How does a small helical protein hold on to a surface that mixes grease with negative charge? This site on a MoaD/ThiS family protein from a Dehalococcoidia bacterium sets leucines and phenylalanines beside aspartates and exposed loop backbone. A binder has to cover the nonpolar side chains while offering partners to the polar groups it takes out of water. Every structure and binding outcome here is computed, and none is measured.

The target sequence is: MRVAIVPHFEQLRVLVNYDGQVTLGTSSSSLPAFYAPWPDAKEKGFAAIDVEGDTLRALLAEVGSRYKQAGVDFEPICPITRELKLDYDVFVNGKNFVLLNHGLEVKLKDGDEVKILADTLGHC

The starting minibinder, 70 residues long, is: SSLSNLSEKELEDIYNEVKAKVDELKDMGIDISGPEAKSAVIRRILKKIIRRKNLKVDVDELLPEVLARQ

Here is the predicted structure of the unmutated complex.
Amino acid sequence: MRVAIVPHFEQLRVLVNYDGQVTLGTSSSSLPAFYAPWPDAKEKGFAAIDVEGDTLRALLAEVGSRYKQAGVDFEPICPITRELKLDYDVFVNGKNFVLLNHGLEVKLKDGDEVKILADTLGHC
Amino acid sequence: SSLSNLSEKELEDIYNEVKAKVDELKDMGIDISGPEAKSAVIRRILKKIIRRKNLKVDVDELLPEVLARQ
Repeated sequence: MRVAIVPHFEQLRVLVNYDGQVTLGTSSSSLPAFYAPWPDAKEKGFAAIDVEGDTLRALLAEVGSRYKQAGVDFEPICPITRELKLDYDVFVNGKNFVLLNHGLEVKLKDGDEVKILADTLGHC
Repeated sequence: SSLSNLSEKELEDIYNEVKAKVDELKDMGIDISGPEAKSAVIRRILKKIIRRKNLKVDVDELLPEVLARQ
């Protein structure tokens, strides 16, 4: 699936199958680490990437992998338990992931908005 | 009941921290006004507090007390 990554304060907003004609607003964060895998997002307001798969888990794994490659501690999925780490929370269209019918296995649809919150990068 | 393991001061500190975290979510534009969403989010906040402070309380016993104050 194709997504737009929008760093915004202490969260990532992710727009599924973003139409490039919609203004995404201003990306804003005082933490350079949030921009580390998304160099275009600081100037353009977002970074467009391709994610292999169509589930919330696939999205979170890709985000975590890109932060890991940038040397930033932002890995939402625990590699041992395969569950969302307690320091993170995730919302799909404003609905917490624990309320989704399939949790992290939910299939994301065109126009879905995912918000990824973390306590690790300037929240503490 | 594992609630008896908490002092009144510890419980008051929990209430205040949950309120502060909920206010942060609202400032970020995250809507938890629905009762199911509020319960799920506060449950995770309580799990974090229990882990950080090493509290000897069951989150499922604590959650109703905190929700009643919200």

At the start, binder M28 in helix 1 and I30 in the following loop lie against target L117. From helix 2, A40 meets target L99, V41 meets target F91 and N96, and R44, K47, K48 and R51 face the target loop around L86. Each mutant is compared with the parent sequence, meaning the best design so far.

What does K21R/A40E do?

The mutant ranks worse, and its placement on the target is uncertain. In the parent sequence, K21 only grazes target H123, while A40 rests on target L99. A charged glutamate may be a poor neighbour for that leucine, though the effects of the substitutions cannot be separated.

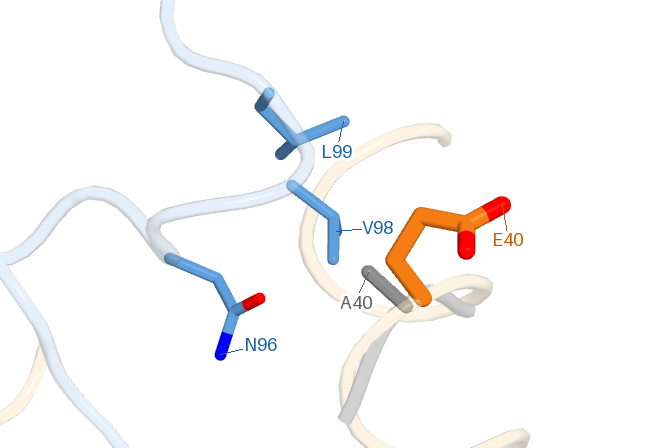
A40E beside target N96, V98 and L99, with the old side chain gray, the new one orange and target residues blue. Only one of the repeated predictions is pictured each time, with dashes for its possible hydrogen bonds; the text counts only contacts that most of the models share.

How does K48I/R51T fare?

Predicted binding is weaker. Binder K48 and R51 ordinarily lie against target L86 and form salt bridges with target D119 and D87, respectively. No reliable complex emerges for the mutant, but shorter, uncharged side chains cannot supply those charge pairs, which is a plausible cost.

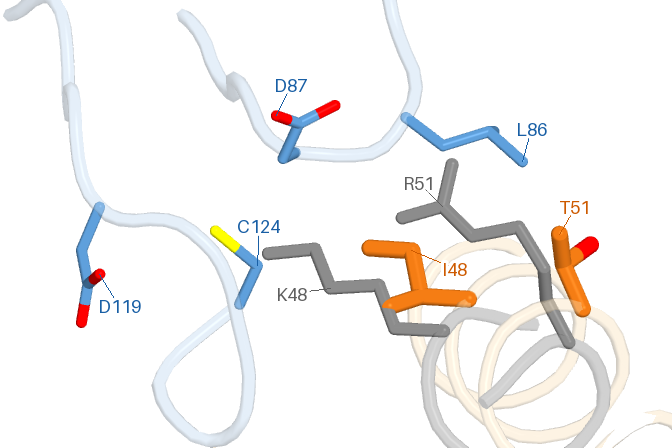
K48I/R51T with target L86, D87 and D119.

What follows from L25E/K48R?

The ranking is about the same, so the parent sequence stays. Binder L25 has only a glancing contact with target L117, and arginine preserves the charge that K48 offers target D119. That might explain the tolerance, although the mutant's own contacts cannot be assigned with confidence.

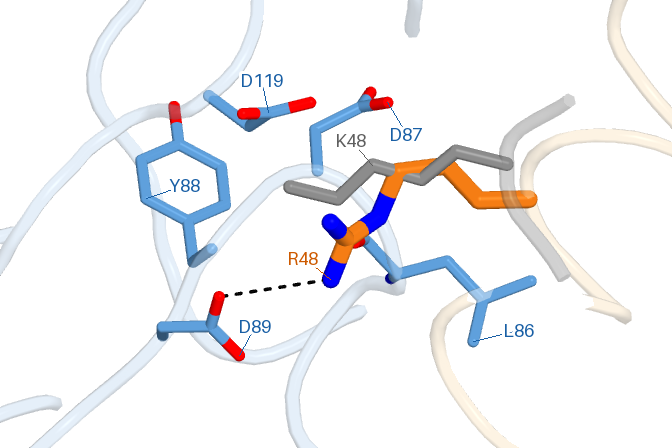
K48R among target L86, D87, D89 and D119.

What is the effect of A37D/R44P?

The predicted effect is negative, with no dependable bound structure. Binder A37 scarcely reaches target L99, but R44 hydrogen-bonds to the backbone of target K85 and Y88 and pairs with target D89. Proline can do neither job, and it may also distort helix 2.

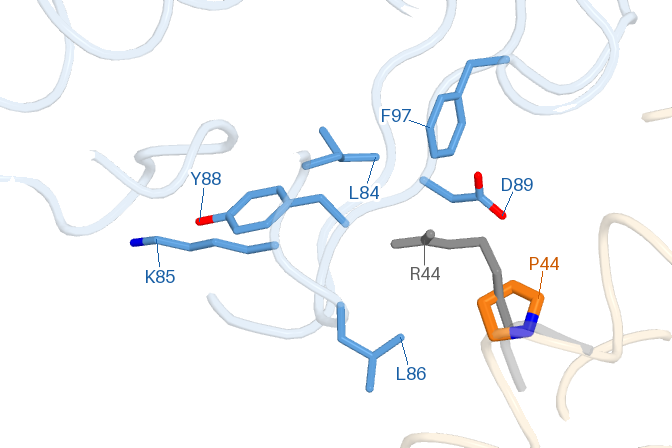
R44P laid onto the parent's pose, near target K85, Y88 and D89.

How does A37F/R51P compare?

It ranks worse. The substitutions put a bulky ring near target L99 and remove the arginine that pairs with target D87. Crowding, lost charge or a proline-strained helix could each contribute, and the model is too uncertain to choose among them.

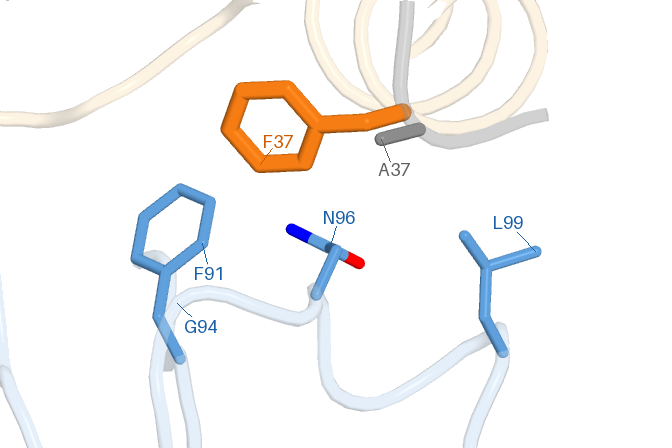
A37F with target F91, G94, N96 and L99.

What happens with V41A/R51L?

Predicted affinity is lower, and the binding geometry is unresolved. Alanine offers less surface than V41 to target F91 and N96. Leucine at binder position 51 could in principle still touch target L86, but it cannot replace the salt bridge to target D87.

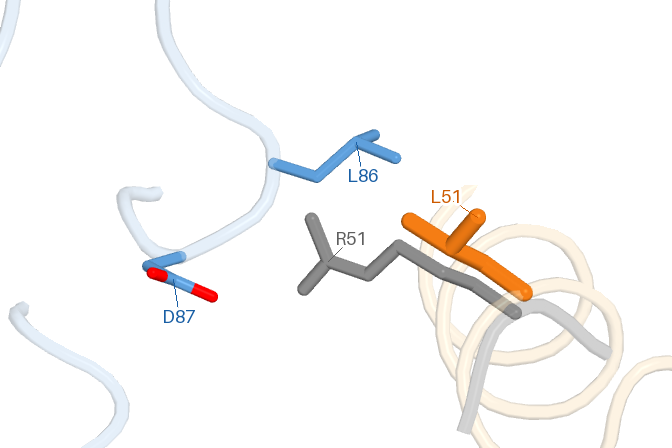
R51L next to target L86 and D87.

Where does D31V/R44Y rank?

It ranks worse than the parent sequence, in which D31 just brushes target G94 and R44 lies against target F97. Tyrosine might suit that aromatic neighbour, yet it has no positive charge for target D89. Without a trustworthy structure of the mutant, this remains an inference.

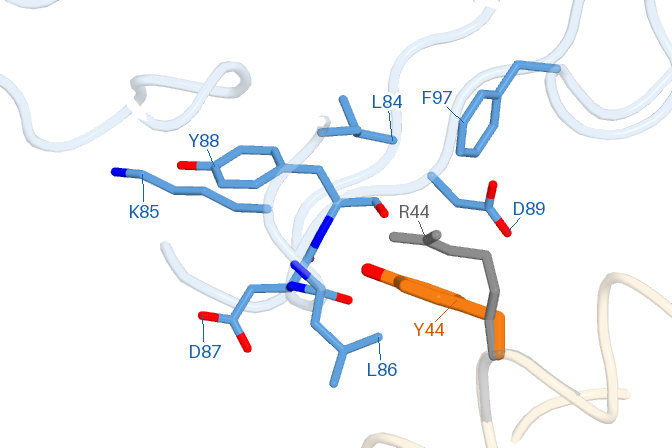
R44Y superimposed on the parent's pose, with target K85, Y88, D89 and F97.

What about R44K/K47V?

Binding is predicted to be weaker, and no clear pose is found. Lysine keeps the charge at binder position 44 but lacks the broad guanidinium group that lets arginine engage backbone and carboxylate together. Valine also shortens the side chain at 47, which rests on target L86, so either substitution may be responsible.

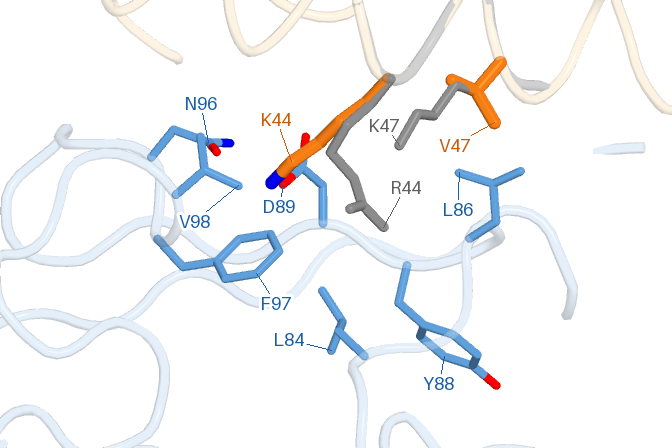
R44K/K47V placed on the parent's pose, alongside target L86, Y88, D89 and F97.

What comes of Y15R/K47E?

This mutant ranks better, and both substitutions enter the parent sequence. Binder position 15 has no steady target contact before or after, and E47 leans on target L86 as the lysine does. Elsewhere, binder D31 gains a backbone-to-backbone hydrogen bond with target G94 and R44 settles against target D89, while V41 loses touch with target N96. Glutamate might steady helix 2 by offsetting its many positive charges, but the contacts do not show which substitution helps.

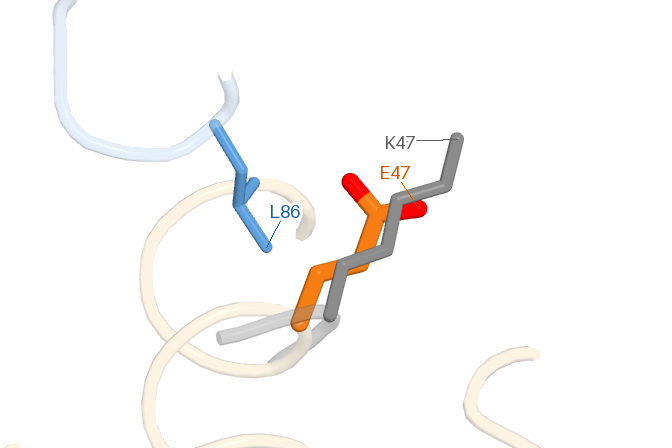
K47E beside target L86.

How does the design respond to M28K/D31R?

Predicted affinity is far lower, and the mutant cannot be placed reliably. In the parent sequence, M28 covers target L117 and hydrogen-bonds through its backbone to target K115, while the backbone of D31 bonds to target G94. Added positive charge near a leucine and a lysine could unsettle this stretch of the binder.

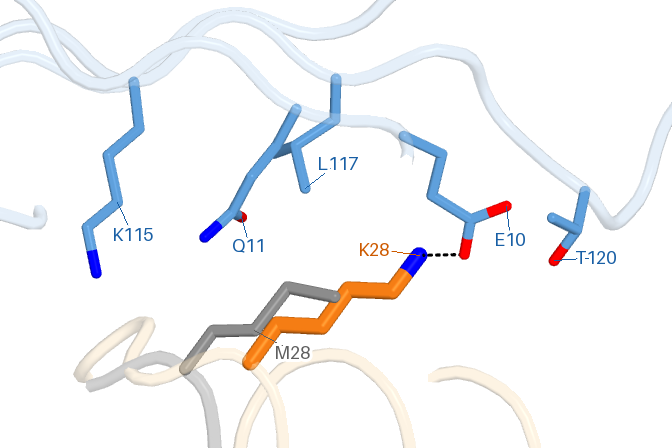
M28K with target Q11, K115 and L117.

What does A37V/K48N bring?

The predicted effect is negative. Binder A37 is marginal to target L99, whereas K48 runs along target L86 to pair with target D119. The new contacts are uncertain, but asparagine lacks lysine's reach and charge, and both incoming residues are less inclined to form a helix.

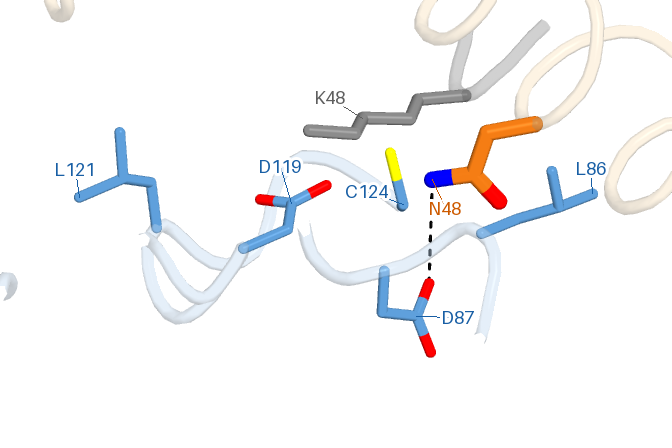
K48N near target L86, D87 and D119.

How does M28V/R52F rank?

It ranks far worse and yields no convincing complex. Binder R52 hardly meets target L121, so suspicion falls on position 28, where short, branched valine may fail to reach target L117 as methionine does. This would fit the result for M28K/D31R, though neither mutant isolates the methionine.

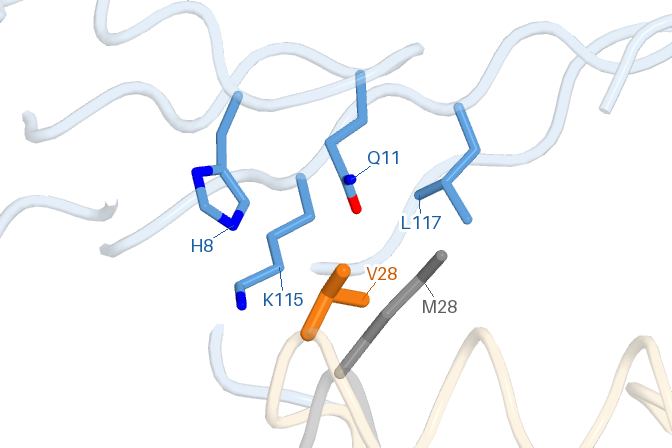
M28V alongside target Q11, K115 and L117.

What happens with A20I/V41N?

Predicted binding is far stronger, and this mutant becomes the parent sequence. Binder V41 lies against target F91, whereas N41 hydrogen-bonds to target N96, amide side chains being able both to donate and to accept. Binder K48 also gains a hydrogen bond to the backbone of target L86 and a salt bridge with target D89, while R44 gives up its packing against target D89 and F97.

A better polar fit along helix 2 is a reasonable reading. Position 20 has no steady target contact in either form, but isoleucine could help within the binder's own fold, so the credit belongs to the pair.

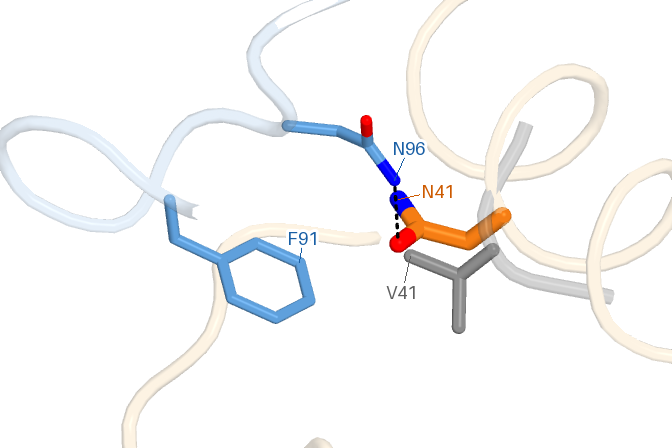
V41N with target F91 and N96.

What is the outcome of D31S/A37M?

The mutant ranks worse. Methionine makes real contact with target L99, which A37 only skims, but S31 barely reaches target G94 and the backbone hydrogen bond there is gone. Serine has the same backbone groups as aspartate, so the loss suggests a shift in the binder loop that the added packing does not repay.

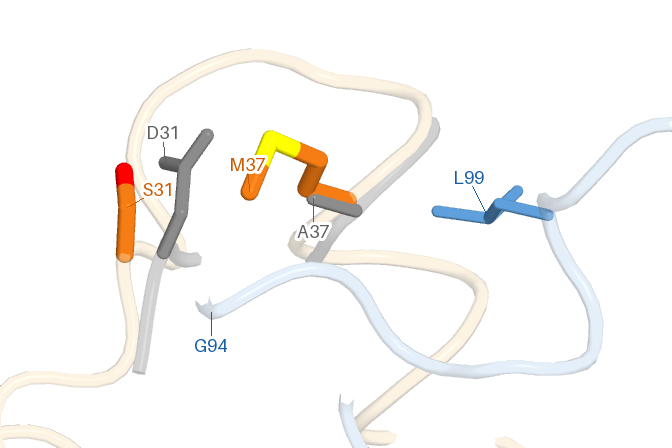
D31S/A37M beside target G94 and L99.

How does N41E/K48R fare?

The predicted effect is strongly negative. Binder E41 still hydrogen-bonds to target N96 and also touches target F91, but it brings a negative charge close to target D89. R48 keeps the links to target L86 and D89 while losing target D119. Binder K21 picks up that aspartate, and the bond from D31 to target G94 disappears. Since the earlier mutant containing K48R ranks level with its parent, repulsion at E41 is the likelier cause, although the backgrounds differ.

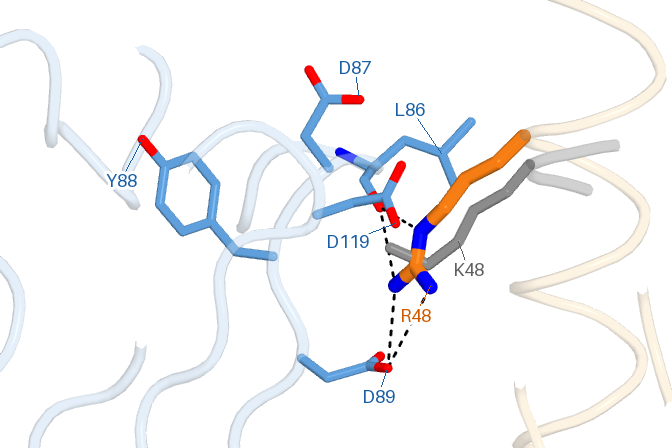
K48R with target L86, D89 and D119.

What does I30S/E36D do?

It makes predicted affinity much lower. Binder I30 spans target F91 and G94, while serine retains only the F91 contact. Position 36 stays at the fringe of target L99 with either acid. Lost nonpolar bulk in the loop is the more evident explanation, though aspartate may also weaken helix 2.

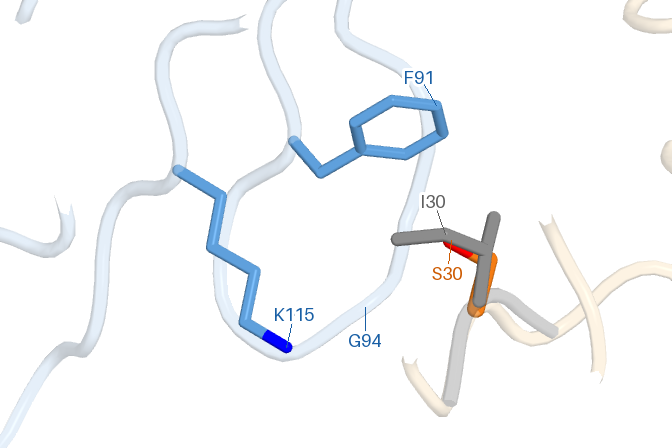
I30S near target F91, G94 and K115.

Where does D31K/R44Q stand?

It ranks far worse. Binder K31 keeps the backbone bond to target G94 and adds a hydrogen bond to the backbone of target N93. Q44, however, bonds to target N96 in place of arginine's links to target K85, L86, Y88 and D89. Binder E47 also leaves target L86, and K48 loses its hydrogen bond there. The pattern suggests that R44 helps hold its neighbours against the target loop.

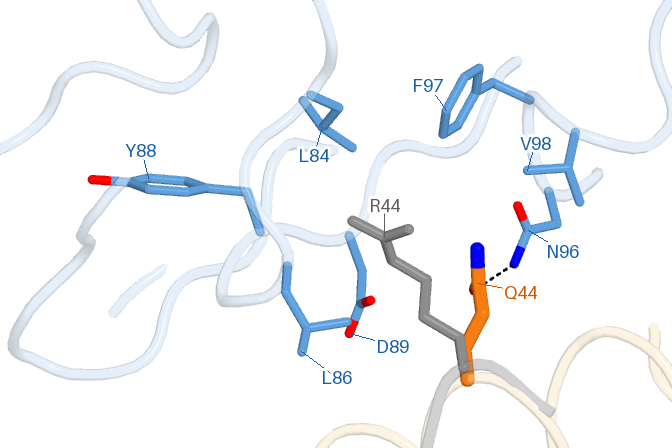
R44Q among target L86, Y88, D89 and N96.

What results from L25K/A40G?

Predicted binding is much weaker. Binder L25 only grazes target F91 and L117, and K25 gains a salt bridge with target D89. Glycine, meanwhile, keeps just a trace of A40's contact with target L99. New packing of binder N41 on target N96 and R44 on target F97 does not rescue the mutant. The contacts alone hardly explain so large a drop; glycine may loosen helix 2, and the leucine may support the binder's core.

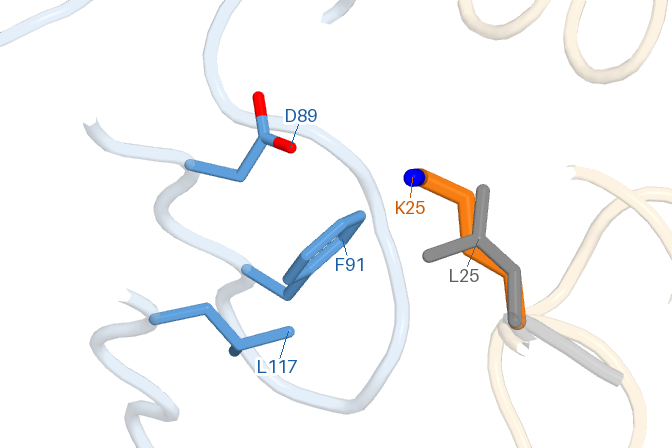
L25K with target D89, F91 and L117.

Which design ranks best overall?

It is the one carrying Y15R/A20I/V41N/K47E, which ranks far better than the start and has a confidently predicted interface.

Its sequence is: SSLSNLSEKELEDIRNEVKIKVDELKDMGIDISGPEAKSANIRRILEKIIRRKNLKVDVDELLPEVLARQ

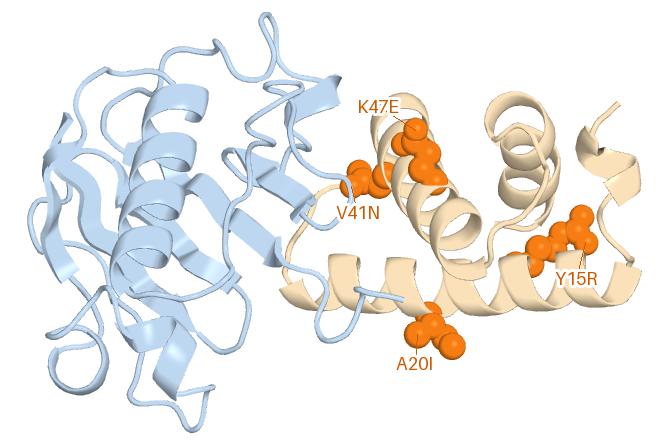
The whole final complex, with the target pale blue, the binder pale orange and the side chains of Y15R/A20I/V41N/K47E as orange spheres.

What does this target want from a binder?

The predictions favor long, basic side chains on helix 2, with stems that cover target L86 and tips that meet the nearby aspartates. Binder R44 pairs with target D89 and bonds to the backbone of target K85 and Y88, K48 reaches target D89 and D119, and R51 pairs with target D87. Position 47 can touch the leucine without being positive. At 41, the favored design has a neutral amide facing target N96.

Around these polar contacts, the models prefer nonpolar cover: binder M28 on target L117, I30 on target F91 and A40 on target L99, with the backbone of D31 set to bond to target G94.

Because the substitutions come in pairs, the warnings are inferences. The predictions argue against replacing R44, removing the charge at 48 or 51, placing an acid at 41, shrinking or charging the nonpolar side chains, and putting proline or glycine into helix 2. An added salt bridge or hydrogen bond is no assurance of higher predicted affinity when existing contacts are lost along with it.